# Swaps in a nanobody against a DJ-1/PfpI domain-containing protein

The target was a DJ-1/PfpI domain-containing protein from Mycoplasma todarodis.

Target sequence: MNVGGDMKNIAILVADGFEDTELIGAIDFWTREEIDFDLISIHNKKEVKGSYFAKIDTIPIDGINFDNYEHLFIPGGKSGVHFQNFNRTTEIILDFYNKNKGVFAICAAPLLLHQANILKDKTFTCWPGLNLPKSTNSECEISGNVITGRDYLSTISFAKEVSKYIKK

Starting nanobody, numbered sequentially along its chain: QVQLQESGGGLVQAGGSLRLSCAASGSTSSIYNMGWYRQAPGKQRELVAVIFGRDTDYADSVKGRFTISRDNAKNTVYLQMDSLRPEDTAVYYCNANILTVGVSGYWGQGTQVTVSS

Predicted starting complex, target first:
């Protein structure tokens, strides 16, 4: 019989250079909240390295069916360049967004949502160094199915709002 | 629109050095990051180095040998390649990513680097 979860809460896209606090802090919080997730490497690897010292086991993206996830999360960090040059980033973001699934991004990662054109009429925050027009500089913004966080110091506030969104 | 023009490729002996340049023109104020990718025959394109703001990042295979730098007055990014090895042989592409809504960023036409043993 099928005793496993056929649907997981969060697909987390990761690449080398992810912000260590943002990823580890969020998944620590969500684990304690009994929110499940998979860490998915856009490099198609079984391990990715953070910006500073973390090494995290991952699932290669080629084996992933995104229909098995309710929500999408992208952490920030130096990994942004990898997402911008990955040919499926916008496609994946739009797949979740257009299915009215949650789309969550923190720090530099909201730039990817902006580039996918899903922030047009939404309230959002992001890493101030991006200088994106209309960013609020709040620690966290909730706008429909899109939740954005400002920076690594906002990790827990962001993770709390995501947890509330998922459990409602 | 942004146009990218690479220069500086060529043939060099193993252990030697080359400096690649990538000049950006057009609507350059929207550029968020610039960097270098490379592709050897039969292989996938891979990131070599990227610069964004004051930060840089490098592929593990080139750390300590390659240095990316930027001249904002010229809208130009450089890749200093030292201690070159035959496995560095590839076409090197300049890349620039933008802040605005749209498709992925811009690419140059590529410049060949050949490292002979």
């Amino acid at each position: 019989m099928n005793v496993g979860g056929d649907m997981k809460n969060i697909a987390i896209l990761v690449a080398d250079g992810f912000e260590d606090t943002e990823l580890i802090g969020a998944i620590d919080f969500w684990t304690r909240e009994e929110i499940d997730f998979d860490l998915i490497s856009i490099h198609n690897k079984k391990e990715v390295k953070g910006s500073y010292f973390a090494k995290i086991d991952t699932i290669p993206i080629d084996g992933i069916n995104f229909d098995n996830y309710e929500h999408l999360f992208i952490p920030g960090g130096k990994s942004g360049v990898h997402f911008q040059n990955f040919n499926r980033t916008t496609e994946i973001i739009l797949d979740f967004y257009n299915k009215n699934k949650g789309v969550f991004a923190i720090c530099a990662a909201p730039l990817l949502l902006h580039q996918a054109n899903i922030l047009k009429d939404k309230t959002f925050t992001c890493w101030p160094g991006l200088n994106l027009p209309k960013s609020t500089n709040s620690e966290c913004e909730i706008s429909g199915n899109v939740i954005t966080g400002r920076d690594y110091l906002s990790t827990i506030s962001f993770a709390k709002e995501v947890s509330k969104y998922i459990k409602k | 629109q942004v146009q990218l023009q690479e220069s500086g490729g060529g043939l060099v002996q193993a252990g030697g050095s080359l400096r690649l340049s990538c000049a950006a023109s057009g609507s350059t104020s929207s550029i968020y990051n610039m960097g270098w990718y490379r592709q050897a025959p039969g292989k996938q394109r891979e990131l070599v180095a990227v610069i964004f703001g004051r930060d840089t990042d490098y592929a593990d295979s080139v750390k300590g040998r390659f240095t990316i730098s930027r001249d904002n007055a010229k809208n130009t990014v450089y890749l200093q390649m030292d201690s070159l090895r035959p496995e560095d042989t590839a076409v090197y592409y300049c890349n620039a990513n933008i802040l605005t809504v749209g498709v992925s960023g811009y690419w140059g036409q590529g410049t060949q680097v050949t490292v002979s043993s």

All structures and binding outcomes here were computational predictions, and none was measured.

## Candidate 1: V101E

The first swap, V101E in the nanobody's CDR3, gave a predicted loss. V101 had rested against the target's H114 and N117, and with glutamate there the nanobody could not be placed reliably. A small hydrophobic side chain had become a longer, charged one, but without a trustworthy pose the cause stayed unclear. The starting sequence remained the working design.

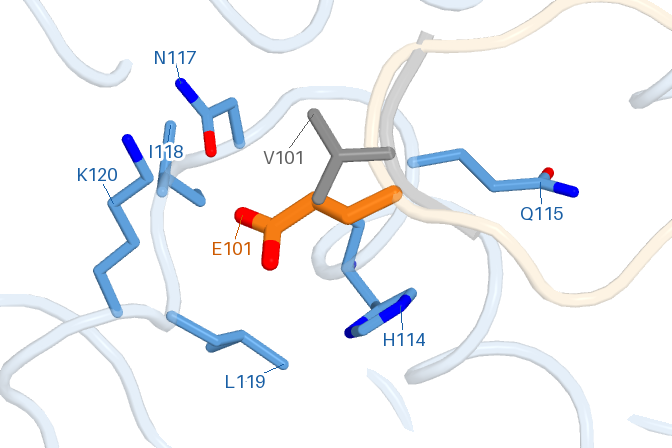
V101E near target H114, N117 and K120, with the old side chain in gray, the new one in orange and target residues in blue. Here and below, any dashes link polar atoms that lie close in one sampled model; only those that persist from model to model count as bonds in the text.

## Candidate 2: Y32Q and I98M

Pairing Y32Q in CDR1 with I98M in CDR3 lowered predicted affinity. The binder's Y32 had lain against target L111 and L130, while the backbone of I98 had hydrogen-bonded to target Q115. No dependable pose emerged afterward. Polar glutamine may have been a poor partner for the leucines, but neither swap was tested alone, and both were dropped.

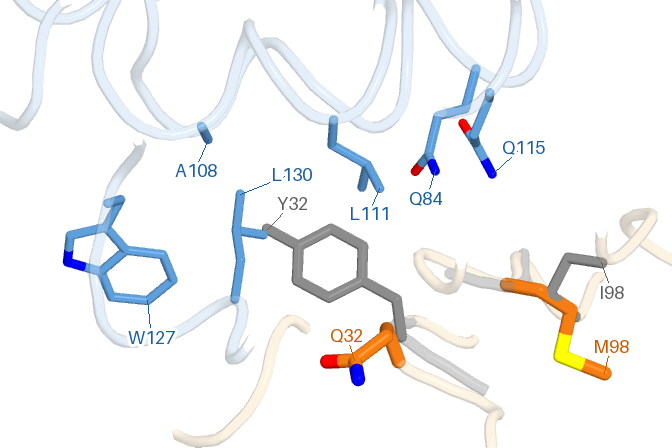
Y32Q and I98M laid onto the earlier design's pose, with target L111, Q115 and L130.

## Candidate 3: Y32L and N97R

The candidate carrying Y32L and the CDR3 swap N97R scored below the working design and was set aside. N97 had fitted against target Q84 and hydrogen-bonded to target N85. Leucine kept position 32 hydrophobic but removed its ring, while arginine added length and charge at 97. The resulting pose was too uncertain to show which change mattered.

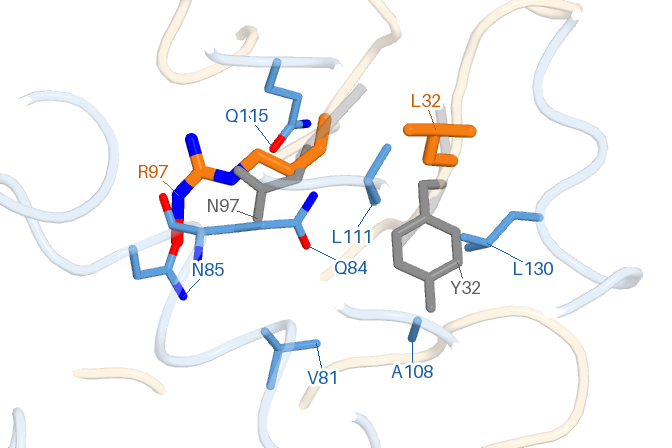
Y32L and N97R with target Q84, N85, L111 and L130.

## Candidate 4: I98V and V101E

With I98V and V101E together, predicted affinity was about unchanged. V98 preserved the bond to target Q115, which ran through the binder's backbone. E101 lay against target H114 and K120, bonding to H114 through its own backbone and also to the backbone of K120. Binder G102 added a backbone-to-backbone hydrogen bond with H114.

The contacts did not explain why glutamate fared better alongside I98V than alone. Neither swap was kept.

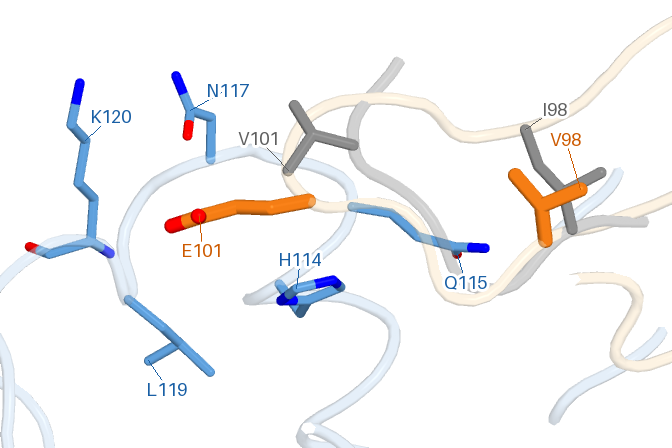
I98V and V101E with target H114, Q115 and K120.

## Candidate 5: L99K

L99K, in CDR3, produced a large predicted gain. Like leucine, lysine leaned on target L111 and made a backbone hydrogen bond to target H114. It also bonded to the backbone of target L130, and the backbone of binder T100 gained a bond to target Q115.

Lysine has a hydrocarbon stem ending in an amino group, so it probably preserved the hydrophobic contact while reaching a backbone oxygen with its tip. L99K entered the working design.

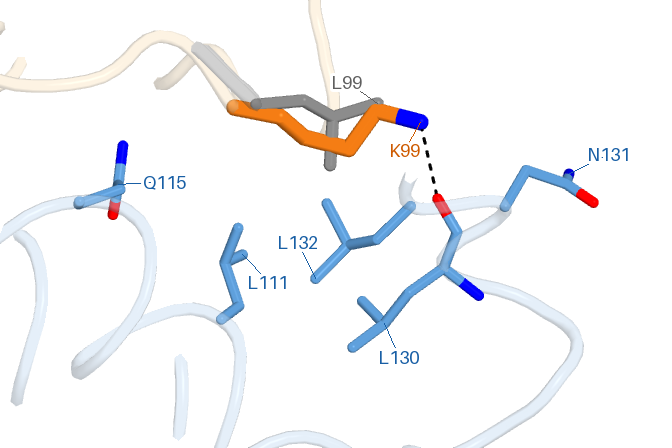
L99K with target L111, Q115 and L130.

## Candidate 6: V101A

Trimming the valine with V101A brought a predicted loss. Alanine touched target Q115 in place of H114 and N117, and binder T100 lost its backbone bond to Q115. A methyl group was probably too small to cover the surface that valine had occupied, and V101 stayed.

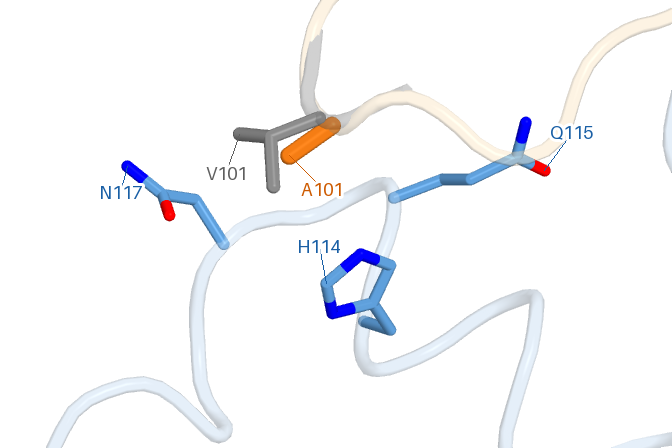
V101A with target H114, Q115 and N117.

## Candidate 7: D57Y and N97Q

Combining D57Y in CDR2 with N97Q made predicted affinity far lower. D57 had sat against target K78, and N97 had engaged target Q84 and N85, but the new complex could not be modelled with confidence. Tyrosine removed a negative charge beside a lysine, and glutamine pushed the amide at 97 one carbon farther out. Either could have hurt, and both were discarded.

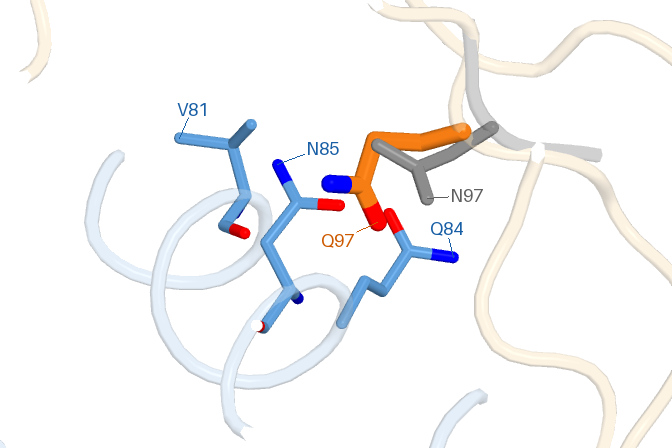
N97Q laid onto the earlier design's pose, with target V81, Q84 and N85.

## Candidate 8: F52I and G105N

F52I in CDR2 and G105N in CDR3 together scored above the working design. Isoleucine maintained phenylalanine's contact with target K78, and the backbone of binder T56 gained a hydrogen bond to that lysine. G105 had only grazed target N85, and asparagine likewise just brushed Q84 and N85.

The smaller side chain at 52 may have let CDR2 settle against K78, although the credit could not be divided between the swaps. Both joined L99K in the working design.

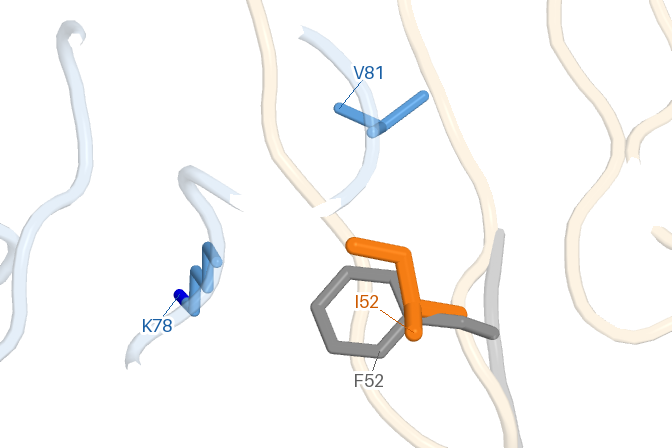
F52I with target K78 and V81.

## Candidate 9: N97S

On its own, N97S caused a large predicted loss. Serine hydrogen-bonded to target Q84 but gave up asparagine's packing there and its bond to target N85. The effects spread: binder N33 lost its contact with target V81 and its bond to Q84, and binder N95 lost its bond to N85.

This single swap suggested that asparagine's length and amide group organized a wider polar network. N97 was retained.

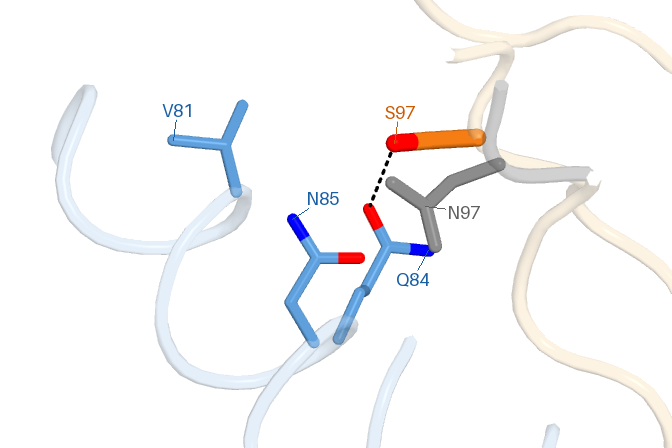
N97S with target V81, Q84 and N85.

## Candidate 10: T56W and N97A

A candidate with T56W in CDR2 and N97A scored far below the working design. W56 only skimmed target K78, without the former backbone bond, and A97 scarcely reached target Q84 and made no bond to N85. Binder N33 again let go of target V81 and Q84, and binder T100 lost its bond to target Q115.

New contacts from binder Y32 and S104 to Q84, and from binder N105 to N85, did not compensate. The pattern resembled N97S, though the bulky tryptophan may have contributed. Neither swap went forward.

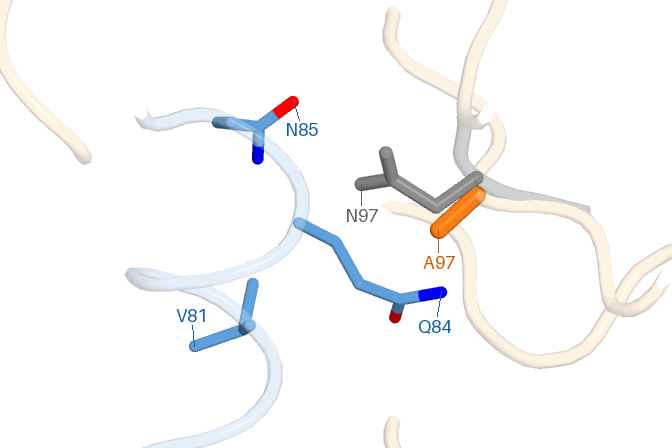
N97A with target V81, Q84 and N85.

## Candidate 11: I98T and V101Y

The pair I98T and V101Y scored about level with the working design. T98 made the same backbone bonds to target Q84 and Q115 that I98 had by then been making. Y101 stayed against target N117 but lost valine's contact with H114. An even result could have meant either harmless swaps or opposing effects, and the working design stayed as it was.

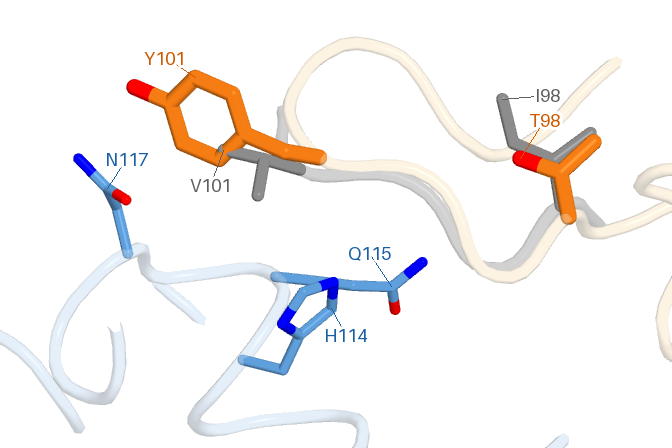
I98T and V101Y with target H114, Q115 and N117.

## Candidate 12: N33V and V50L

Predicted affinity was lower after N33V in CDR1 and V50L in CDR2. Leucine made fuller contact with target V81 than V50 had. V33 also touched V81, but its side chain could not replace asparagine's hydrogen bond to target Q84.

Binder N97 picked up contact with V81, and binder S104 with Q84, while binder I52 and T56 lost their hold on target K78. The added packing apparently did not repay what was given up, and the pair was dropped.

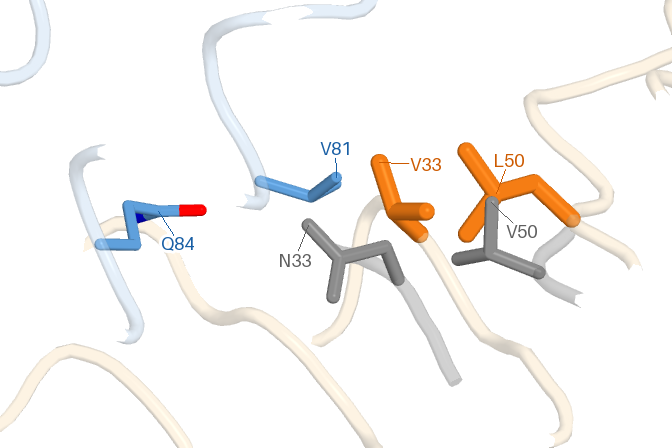
N33V and V50L with target V81 and Q84.

## Candidate 13: I98T

Tried alone, I98T yielded a predicted gain and was carried forward. Its backbone bonds to target Q84 and Q115 persisted, and binder S104 gained a hydrogen bond to Q115. Threonine is branched like isoleucine but smaller and polar, and it may have helped indirectly by adjusting the loop. The result also implied that V101Y had cancelled this benefit in candidate 11.

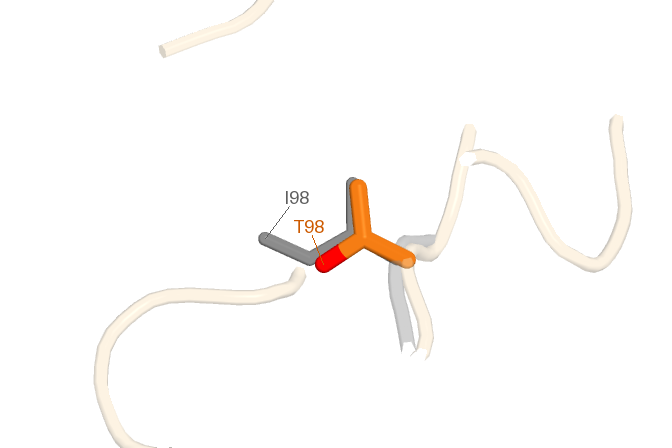
I98T, with no target residue near enough to be drawn.

## Candidate 14: I52S and V101E

I52S combined with V101E led to a large predicted loss. I52 had nestled against target K78 and V81, whereas serine found no lasting contact, and binder T56 lost its backbone bond to K78. E101 touched target H114 but no longer N117. Removing hydrophobic bulk at 52 was a plausible cause, though glutamate may have shared the blame. Both swaps were rejected.

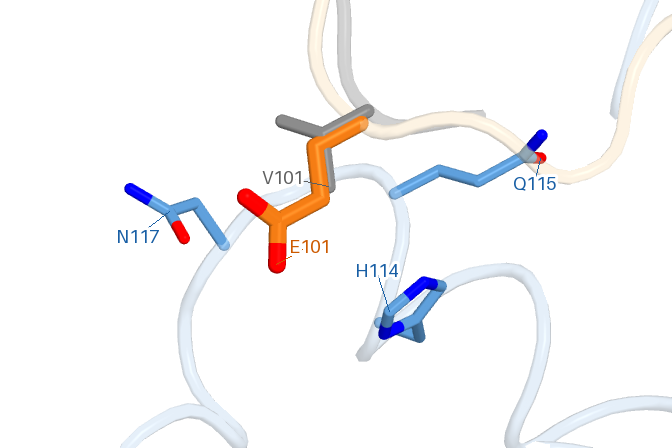
V101E with target H114, Q115 and N117.

## Candidate 15: I52W and N105Q

With I52W and N105Q, the nanobody scored below the working design. Tryptophan contacted target K78 but not V81, and the bond from binder T56 to K78 disappeared again. N105 had by this stage formed a hydrogen bond to target N85. Glutamine kept it, pressed against N85 and added a bond to the backbone of target Q84.

A poorer fit for the large ring in CDR2 may have outweighed those additions. Neither swap was adopted.

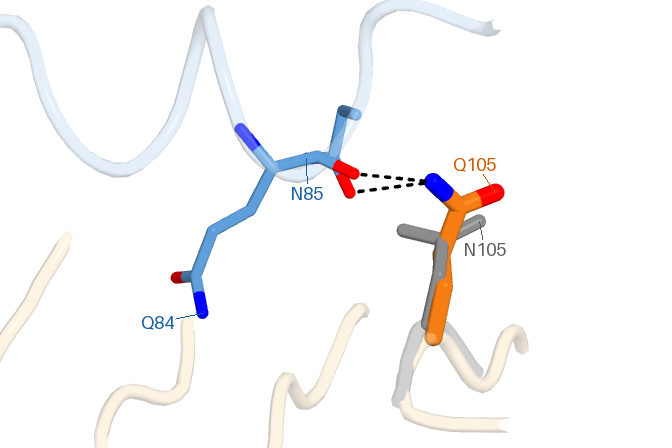
N105Q with target Q84 and N85.

## Candidate 16: V101F

The swap V101F lowered predicted affinity. Like tyrosine before it, phenylalanine touched target N117 but not H114. Binder K99 also lost its backbone bond to H114, and binder S104 its bond to target Q115. The ring probably shifted the surrounding loop, and valine was kept.

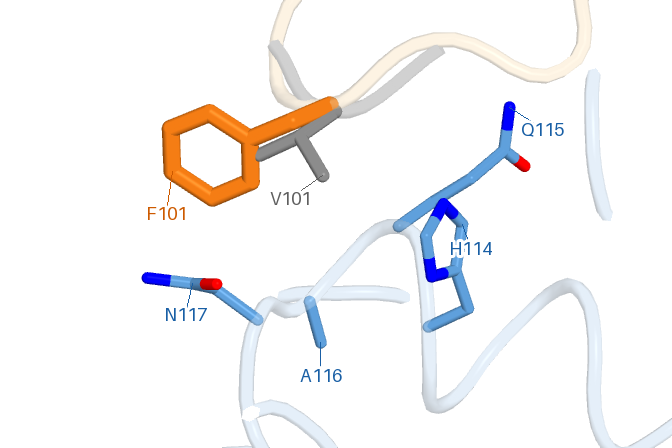
V101F with target H114, Q115 and N117.

## The final design

The best design carried F52I, I98T, L99K and G105N. Its predicted affinity was far higher than that of the starting nanobody, and its interface was modelled with confidence.

Final sequence: QVQLQESGGGLVQAGGSLRLSCAASGSTSSIYNMGWYRQAPGKQRELVAVIIGRDTDYADSVKGRFTISRDNAKNTVYLQMDSLRPEDTAVYYCNANTKTVGVSNYWGQGTQVTVSS

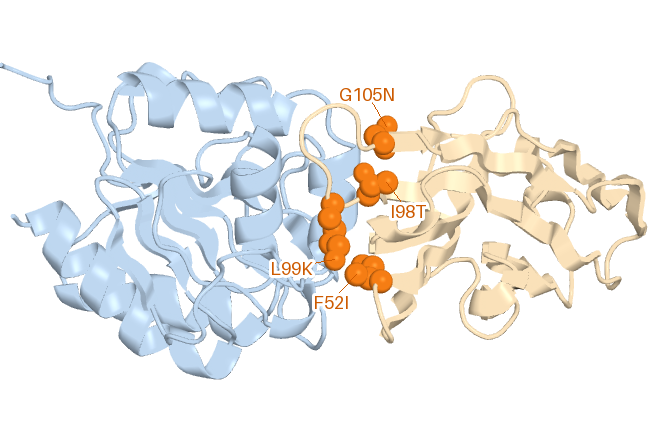
The whole final complex, with the target in pale blue, the binder in pale orange and the side chains that differ from the start as orange spheres.

## What the predictions favored

Around target L111, H114 and L130, the predictions favored lysine at binder position 99, which offered both a nonpolar stem and a hydrogen-bonding tip. They preferred threonine to isoleucine at 98, and a compact valine at 101, where no candidate with alanine, glutamate or an aromatic ring came out ahead. Binder Y32 covered the target's leucines, although its replacements were only tested in pairs.

At target Q84 and N85, the favored design presented asparagines at 33, 95, 97 and 105. The evidence was strongest for N97, since every candidate that replaced it scored lower. Framework Y37 and W107 also met N85, while binder L47 touched target H82 and binder D60 formed a salt bridge with target K49, but these positions were never varied.

Near target K78 and V81, the predictions favored a medium-sized hydrophobic residue such as isoleucine at 52, with the binder's T56 backbone bonded to K78, though this rested on paired swaps. They argued against very small or very bulky side chains at 52 and 101, and against adding contacts at the expense of the hydrogen bonds to target K78, Q84, N85 and Q115.